Binder design review: Caenorhabditis trichohyalin-plectin-homology domain-containing protein

Target sequence: MEDHRKKQLQIEELQHDLLLQDAMTSQMEYLKGNTESQIEKHTAWHENELKRARFKREEKVNHAIWYAAELKQRLEIMERVQQKQKTEFEAIKEAGEIVFAENVNLERAIARKKDELRLAKRETEEINRKRIHVGY

Starting binder, a 90-residue minibinder: MSEVEKKIIKQKKLFKELEKEYQEAKKLHAKMMRELAAVKAAGVDSPKQEKASEEMGKKLKELAKLLGKIIKDLKELREITIEIIEELRS

The predicted pose of the binder on its target:
Amino acid sequence: MEDHRKKQLQIEELQHDLLLQDAMTSQMEYLKGNTESQIEKHTAWHENELKRARFKREEKVNHAIWYAAELKQRLEIMERVQQKQKTEFEAIKEAGEIVFAENVNLERAIARKKDELRLAKRETEEINRKRIHVGY
Amino acid sequence: MSEVEKKIIKQKKLFKELEKEYQEAKKLHAKMMRELAAVKAAGVDSPKQEKASEEMGKKLKELAKLLGKIIKDLKELREITIEIIEELRS
Repeated sequence: MEDHRKKQLQIEELQHDLLLQDAMTSQMEYLKGNTESQIEKHTAWHENELKRARFKREEKVNHAIWYAAELKQRLEIMERVQQKQKTEFEAIKEAGEIVFAENVNLERAIARKKDELRLAKRETEEINRKRIHVGY
Repeated sequence: MSEVEKKIIKQKKLFKELEKEYQEAKKLHAKMMRELAAVKAAGVDSPKQEKASEEMGKKLKELAKLLGKIIKDLKELREITIEIIEELRS
């Protein structure tokens, strides 16, 4: 009962992680597209913009600073998601180790019960053998 | 080793790769910030500003590649996470 409940809670946590992973993927795809757009603008600037006023160069630098700051924020969110998933992964591994240890203990208990039954059958057979010899 | 344990090991390995890719992105961001500061400091001097602009363009291309790799690894992580859920339900 507790193992089934722990398993279901793990599944629900992993399902939540899938939603976070999908959200992070969408954010990274958005950032990648923005980065590719910046590459195109930078290339055009390099080709045509050398003679432009300093303010227009500064506007492109300020846009790049803004994209760099946005990227830092998204990467920090991703780091938090990754750390949460790492913690959940370690919890799932620990739970699996507990279940494995319980299975080993059950196997040992079954083996001990089998030996107890085998020895009890020997005792019964020995008692029955003695009764036959003594009674007669 | 159980199928769930094999997939958890694979998931842990991918988390480690994503951490490495994130640290690389942080380093690249820091380099971009230094390049942008150099562009601002250069002012009207064409040769230094052109060099800093070229370095910034190079870093943007590296960042796009790295973001693409992060997206690929996140999609792979999603697939592994689904597989672990399937194994836990079976």

All structures here are models, and every judgment of binding is a prediction drawn from them rather than a measurement.

The first candidate combined E5S, Y22W and I71S. Binder E5 had no stable partner, Y22 lay against target E79, and I71 against target M28, E29 and K32. The predicted verdict was a loss. No reliable binding mode emerged. Serine may have been too small to replace I71, though the bulkier ring at 22 could also have interfered.

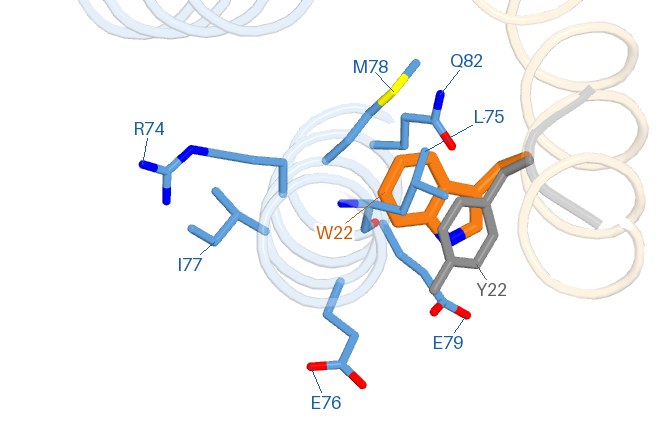
Y22W laid onto the earlier pose near target L75, M78 and E79, with the old side chain gray, the new one orange and target residues blue. Only one of the repeated predictions is pictured each time, with dashes for its possible hydrogen bonds; only those that persist from model to model count as bonds in the text.

Next came Q49R and I71M, changing a hydrogen-bond partner of target R57 and the same isoleucine. Checked in silico, the pair looked like a wash. The binder shifted, and R49 formed a salt bridge with target E49 while binder K75 lost its bridge to target E29. M71 kept the isoleucine's contacts, suggesting that another sizeable hydrophobic residue could serve there.

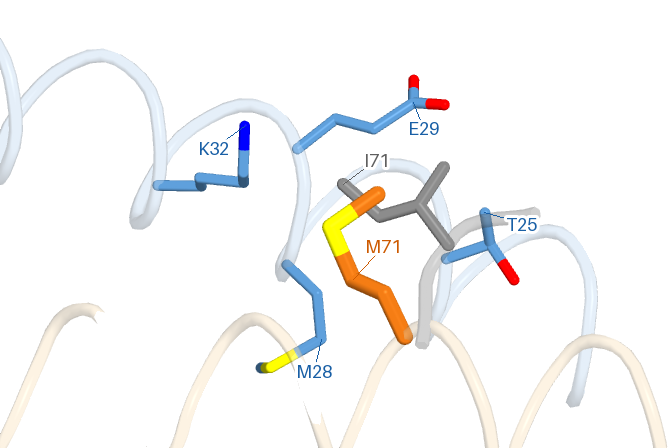
I71M beside target M28, E29 and K32.

Q49T, L67F and T81K followed. Binder Q49 had met target R57, L67 target L31 and K32, and T81 target L14, L18 and Q21. On the target, this was a probable wash. T49 lost its hydrogen bond, F67 additionally reached target M28 and L71, and K81 added a salt bridge to target D17. Gains and losses may have cancelled.

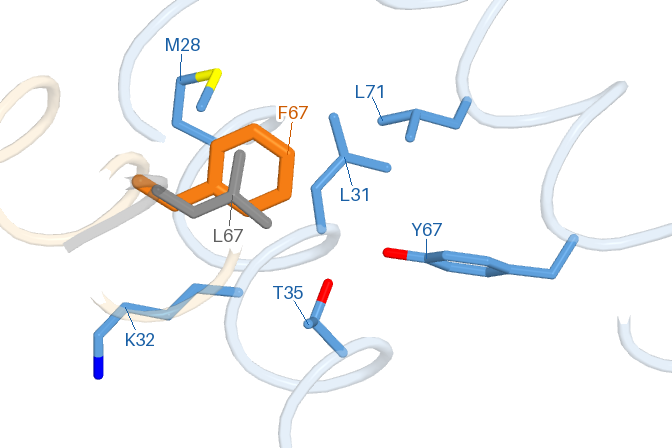
L67F among target M28, L31, K32 and L71.

A64K and R89E replaced an alanine that only grazed target K32, T35, E36 and I39, and an arginine resting on target I11. Here predicted binding held steady. K64 lay along target K32, E36 and I39 without forming a salt bridge, so added reach alone seemed to offer little. E89 still touched target I11.

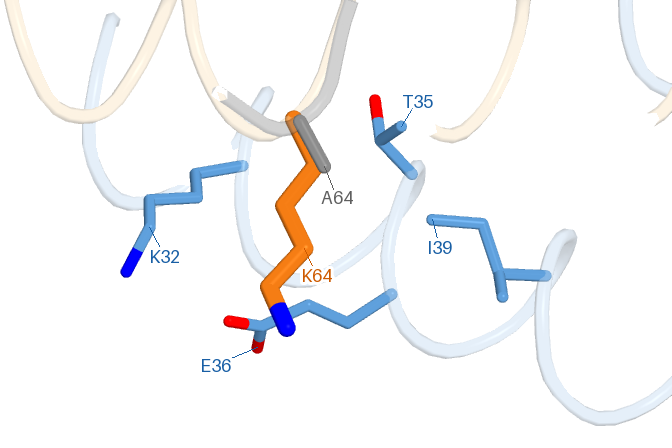
A64K near target K32, E36 and I39, with the old binder laid onto the new pose.

Y22F and L88A removed the hydroxyl from the ring facing target E79 and shortened a leucine touching target K7 and I11. The computed verdict was a loss. The binder could not be placed with confidence. Losing hydrophobic cover over target I11 was a plausible cause, but the two changes were not separated.

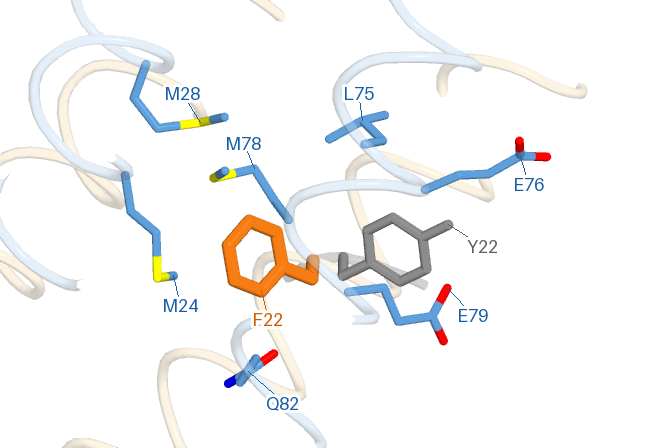
Y22F near target L75, M78 and E79.

K61S and L88E changed that leucine again, along with a lysine lying against target I39. In silico, this looked like a downgrade. Again no dependable pose was found. Both substitutions withdrew nonpolar surface from a target isoleucine, which may explain the result.

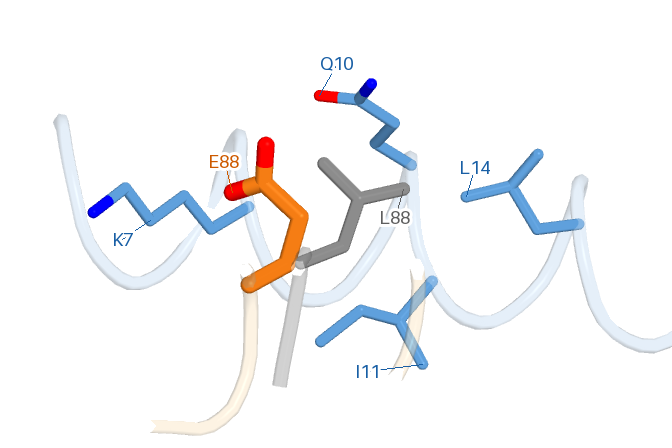
L88E near target K7, Q10, I11 and L14.

I8L and M33E altered marginal contacts, the first with target F89, I92 and K93 and the second with target A68. The prediction on the target was a probable wash. L8 settled against target F89 and I92, while E33 remained peripheral, so the interface apparently changed too little to matter.

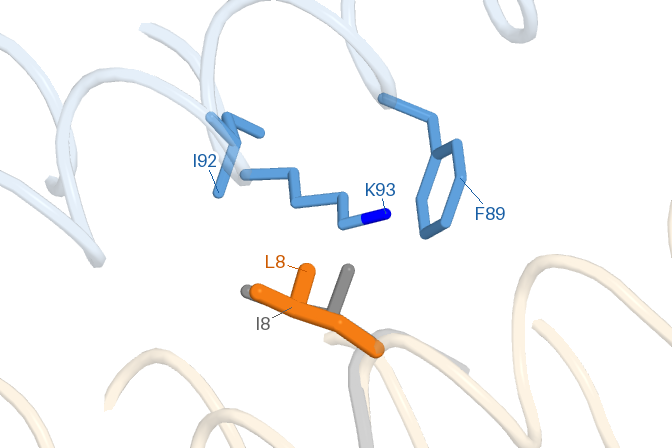
I8L beside target F89, I92 and K93.

The next candidate carried E5D, A64E and K65E. Binder E5 and K65 had no lasting contacts, and A64 only brushed the stretch from target K32 to I39. Here predicted binding rose, and this became the current lead. The pose shifted, and E64 formed a salt bridge with target K32 and touched target I39, despite sitting near the like-charged target E36. D5 and E65 stayed unengaged. Since lysine at 64 had been neutral, charge pairing was a likely contributor, though it was not isolated.

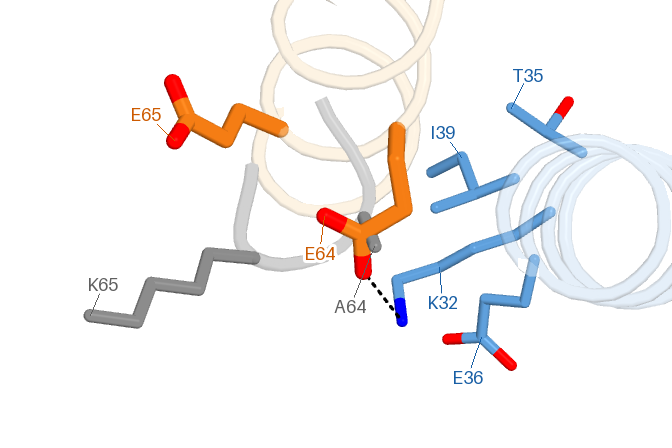
A64E and K65E with target K32, E36 and I39.

S53Q and L88M were tried on this lead, where binder S53 hydrogen-bonded to target H42 and H46, and L88 touched target Q10 and I11. The predicted verdict was a loss. The binder moved, Q53 kept only the backbone hydrogen bond to target H42, and binder V39 and Q49 came away from target W45. M88 added contact with target K7, so the lost bonds or the displacement may have outweighed it.

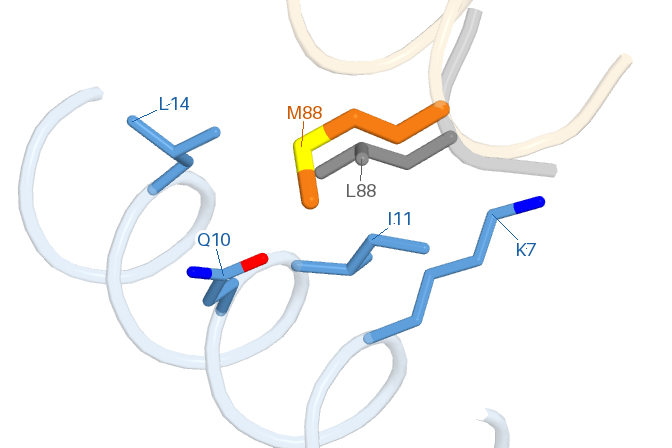
L88M beside target K7, Q10 and I11.

K26V and M32R changed two positions with no steady hold on the target. Checked in silico, they looked like a large upgrade and were carried into the current lead. V26 still touched nothing, R32 only grazed target Q38, and binder E64 gained contact with target T35. These contacts did not explain so large a change.

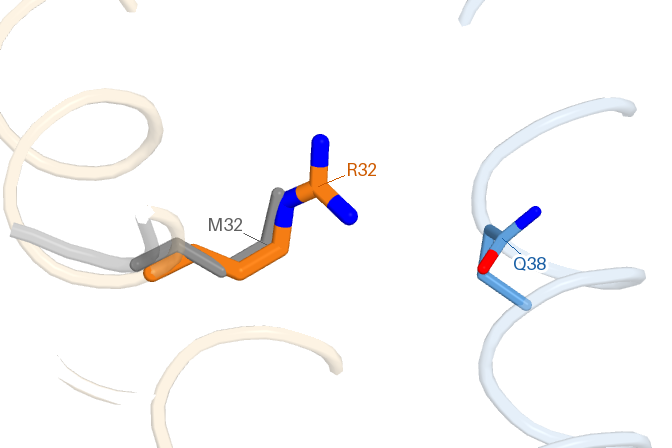
M32R near target Q38.

R32M and L60I reversed the arginine near target Q38 and altered a leucine nestled against target Q38, I39 and H42. On the target, the probable result was a severe impairment. The pose shifted, M32 made no steady contact, and I60 retained only target I39. Isoleucine branches closer to the backbone and may have fitted poorly, but giving up R32 could have mattered as much.

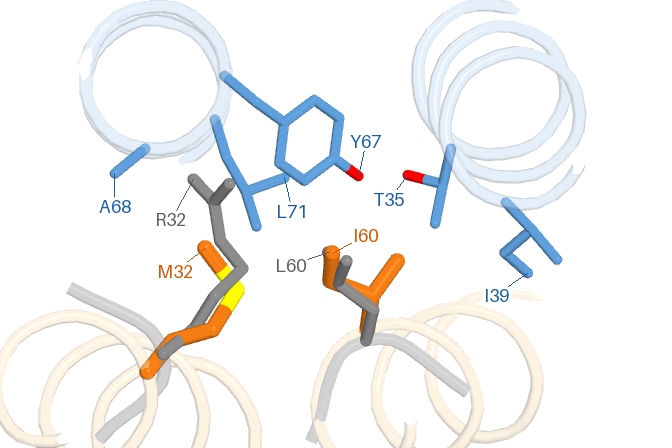
L60I and R32M with target T35, I39 and L71, the old binder laid onto the new pose.

I70V and I82K replaced isoleucines touching target M28 and L18, respectively. Here predicted binding increased, and both entered the current lead. Each new residue kept its partner. Elsewhere, binder D5 gained a salt bridge to target K6 and a hydrogen bond to target Q10, and I8 also reached target Q10, while a few central contacts lapsed. The benefit may have come indirectly, from better seating at that end.

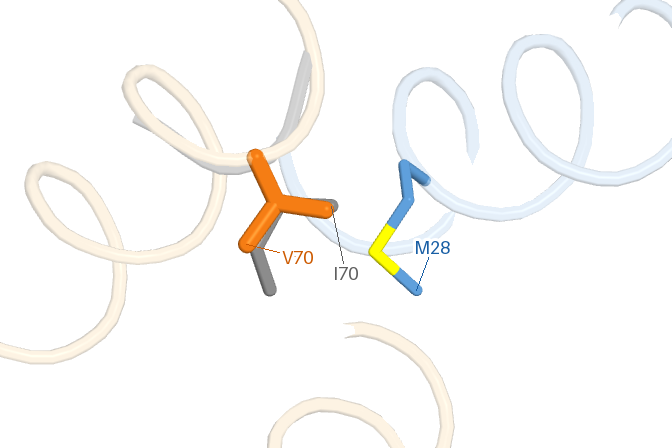
I70V against target M28.

R78L and I85K replaced an arginine that touched target L18 and bridged to target D22, and an isoleucine against target L14, Q15 and L18. The computed verdict was neutral. L78 lost the bridge but lay against target L18 and Q21, and K85 touched target I11, L14 and Q15. The carbon chains of both probably preserved enough packing.

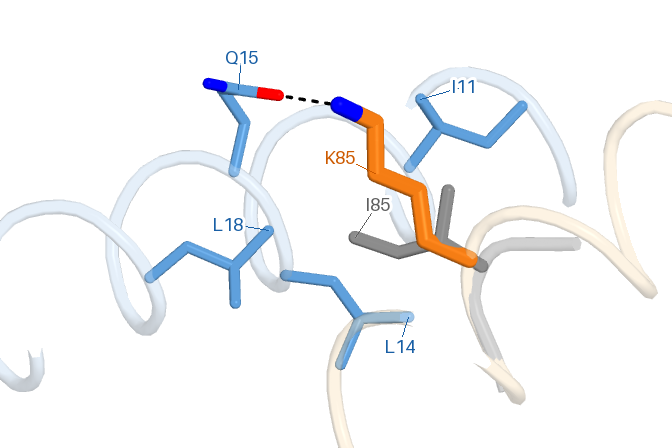
I85K among target I11, L14, Q15 and L18.

Y22L and L60R came next. In the current lead's pose, binder Y22 lay across target M24, Q27 and M28, and L60 against target I39 and H42. In silico, this looked like a major downgrade. The binder shifted, L22 lost its contacts, R60 scarcely reached target T35, and binder D5 lost both its polar links. Removing a ring or forcing a charge into a snug site could each have unseated it.

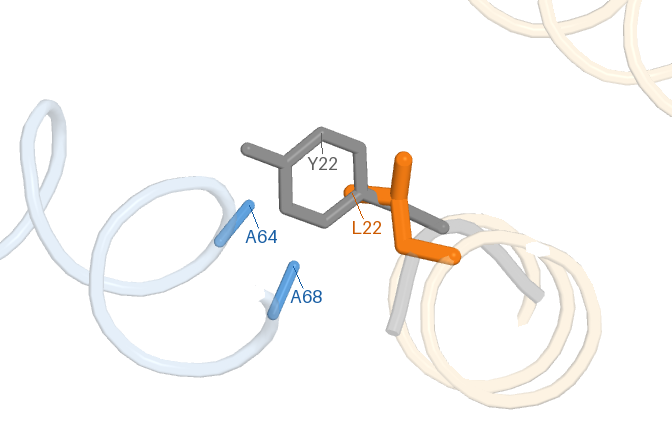
Y22L with target A64 and A68, the old binder laid onto the new pose.

F15L and V44F changed a ring touching target D17, L20, Q21 and M24, and a loop valine touching target W45, E49 and L50. On the target, they were a probable wash. L15 gave up target M24 and F44 gained target H46. Both sites seemed to accept hydrophobic residues of differing size.

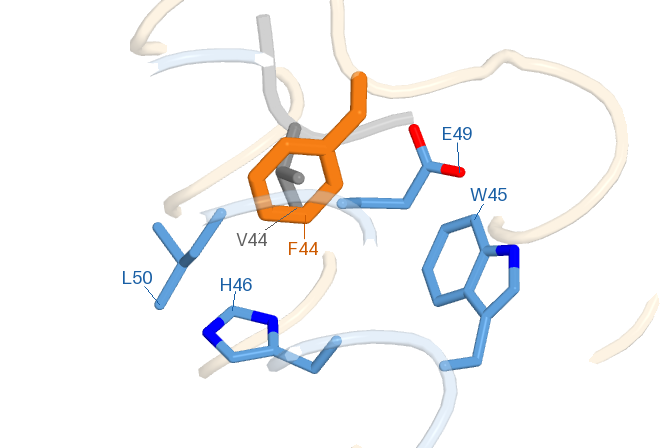
V44F beside target W45, H46, E49 and L50.

H29F and S53K replaced a histidine that touched target L31 and hydrogen-bonded to target N34, and the serine bonded to target H42 and H46. Here predicted binding stayed level. Both lost their side-chain hydrogen bonds, but F29 rested on target L31 and N34, K53 reached target W45, and binder E50 bonded to target H46. The serine's bonds thus seemed replaceable, casting more suspicion on L88M in the earlier S53Q pairing.

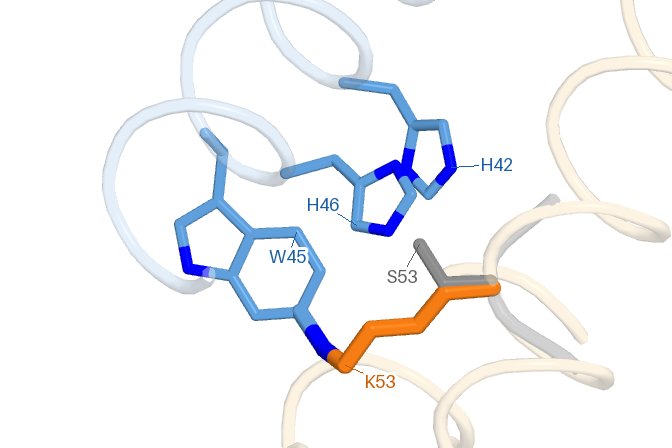
S53K near target H42, W45 and H46.

K12F, L18V and Y22H were then combined. Binder K12 had bridged to target E13 and D17, L18 had skimmed target M24, and Y22 had covered target M24, Q27 and M28. The predicted verdict was neutral. F12 lost contact and V18 stayed marginal. H22 kept target M24 and M28 and hydrogen-bonded to target Q27, suggesting that a smaller polar ring could stand in for tyrosine.

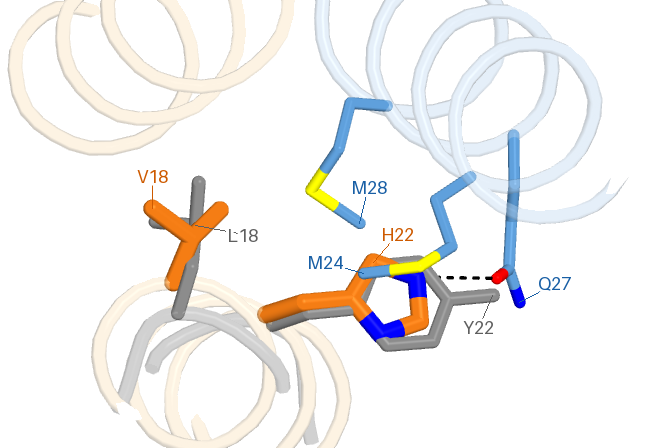
Y22H and L18V near target M24, Q27 and M28.

K40R, K82I and R89E changed residues touching target W45, L18 and I11, respectively. Checked in silico, they looked like a wash. R40 and I82 kept their partners, while E89 loosened and a few other contacts lapsed. Restoring I82 at no evident cost hinted that I70V had mattered more in the earlier gain, though neither was tested alone.

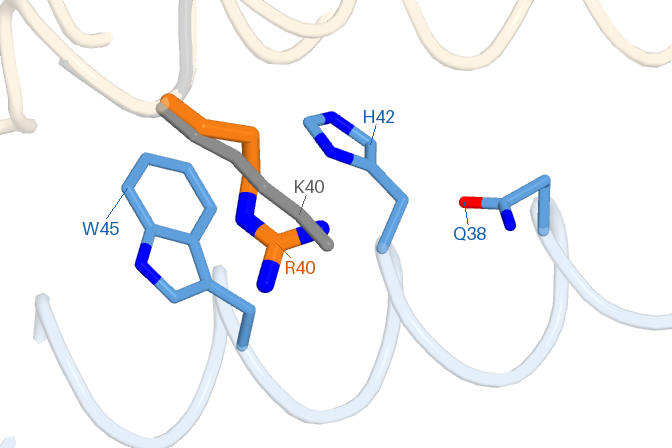
K40R near target Q38, H42 and W45.

K12E, R78N and T81Y altered the lysine bridging target E13 and D17, the arginine bridging target D22, and the threonine against target L14, L18 and Q21. On the target, this was a probable wash. E12 faced like charges, but N78 hydrogen-bonded to target Q21 and D22, and Y81 to target D17. These bonds may have compensated, or the exposed salt bridges may have contributed little.

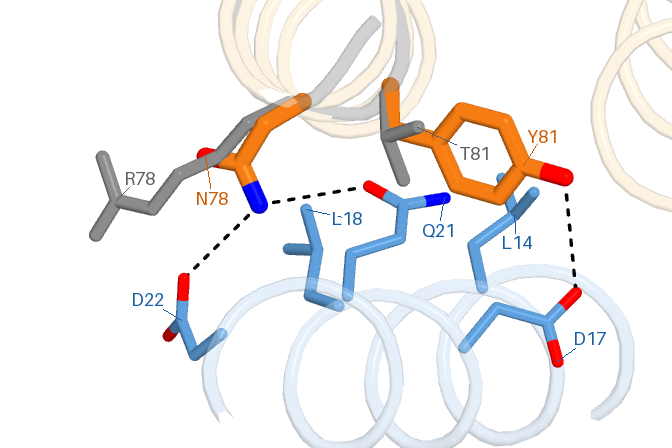
T81Y and R78N among target L14, D17, L18, Q21 and D22.

The best design overall carried E5D, K26V, M32R, A64E, K65E, I70V and I82K. It had a confidently modelled interface and was predicted to bind far better than the start. Its sequence: MSEVDKKIIKQKKLFKELEKEYQEAVKLHAKRMRELAAVKAAGVDSPKQEKASEEMGKKLKELEELLGKVIKDLKELREITKEIIEELRS

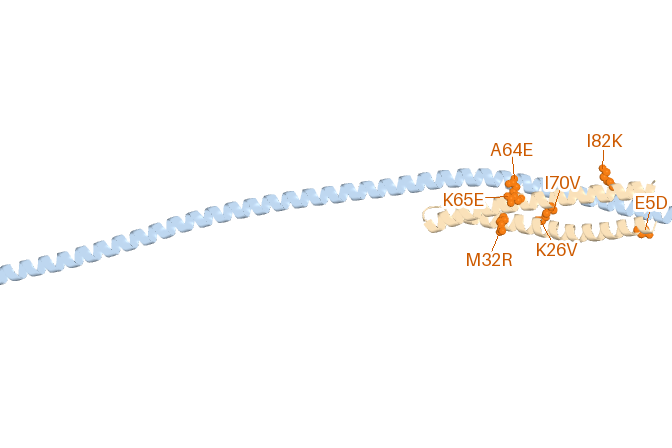
The final complex, target pale blue and binder pale orange, with side chains that differ from the start as orange spheres.

The predictions favored two binder helices lying along the target from K6 to about L50. The second helix supplied a largely hydrophobic stripe: L60 against target I39 and H42, L67, V70 and I71 around target M28, and positions 81 to 88 over target I11, L14 and L18. The first helix added a ring at 22, tyrosine or histidine, over target M24 and M28. Glutamate at 64 opposite target K32 was favored, as was keeping V26 and R32 together, although their benefit remained unexplained.

The predictions argued against replacing L60 or L88, putting serine at 71, or using tryptophan, phenylalanine or leucine at 22, with the caveat that each was tried alongside other substitutions. The salt bridges at 12 and 78 appeared dispensable, and positions 15, 44, 67, 81 and 85 tolerated changes that kept their packing. Extra contacts alone often left predicted binding unchanged, while the largest losses came with a displaced binder.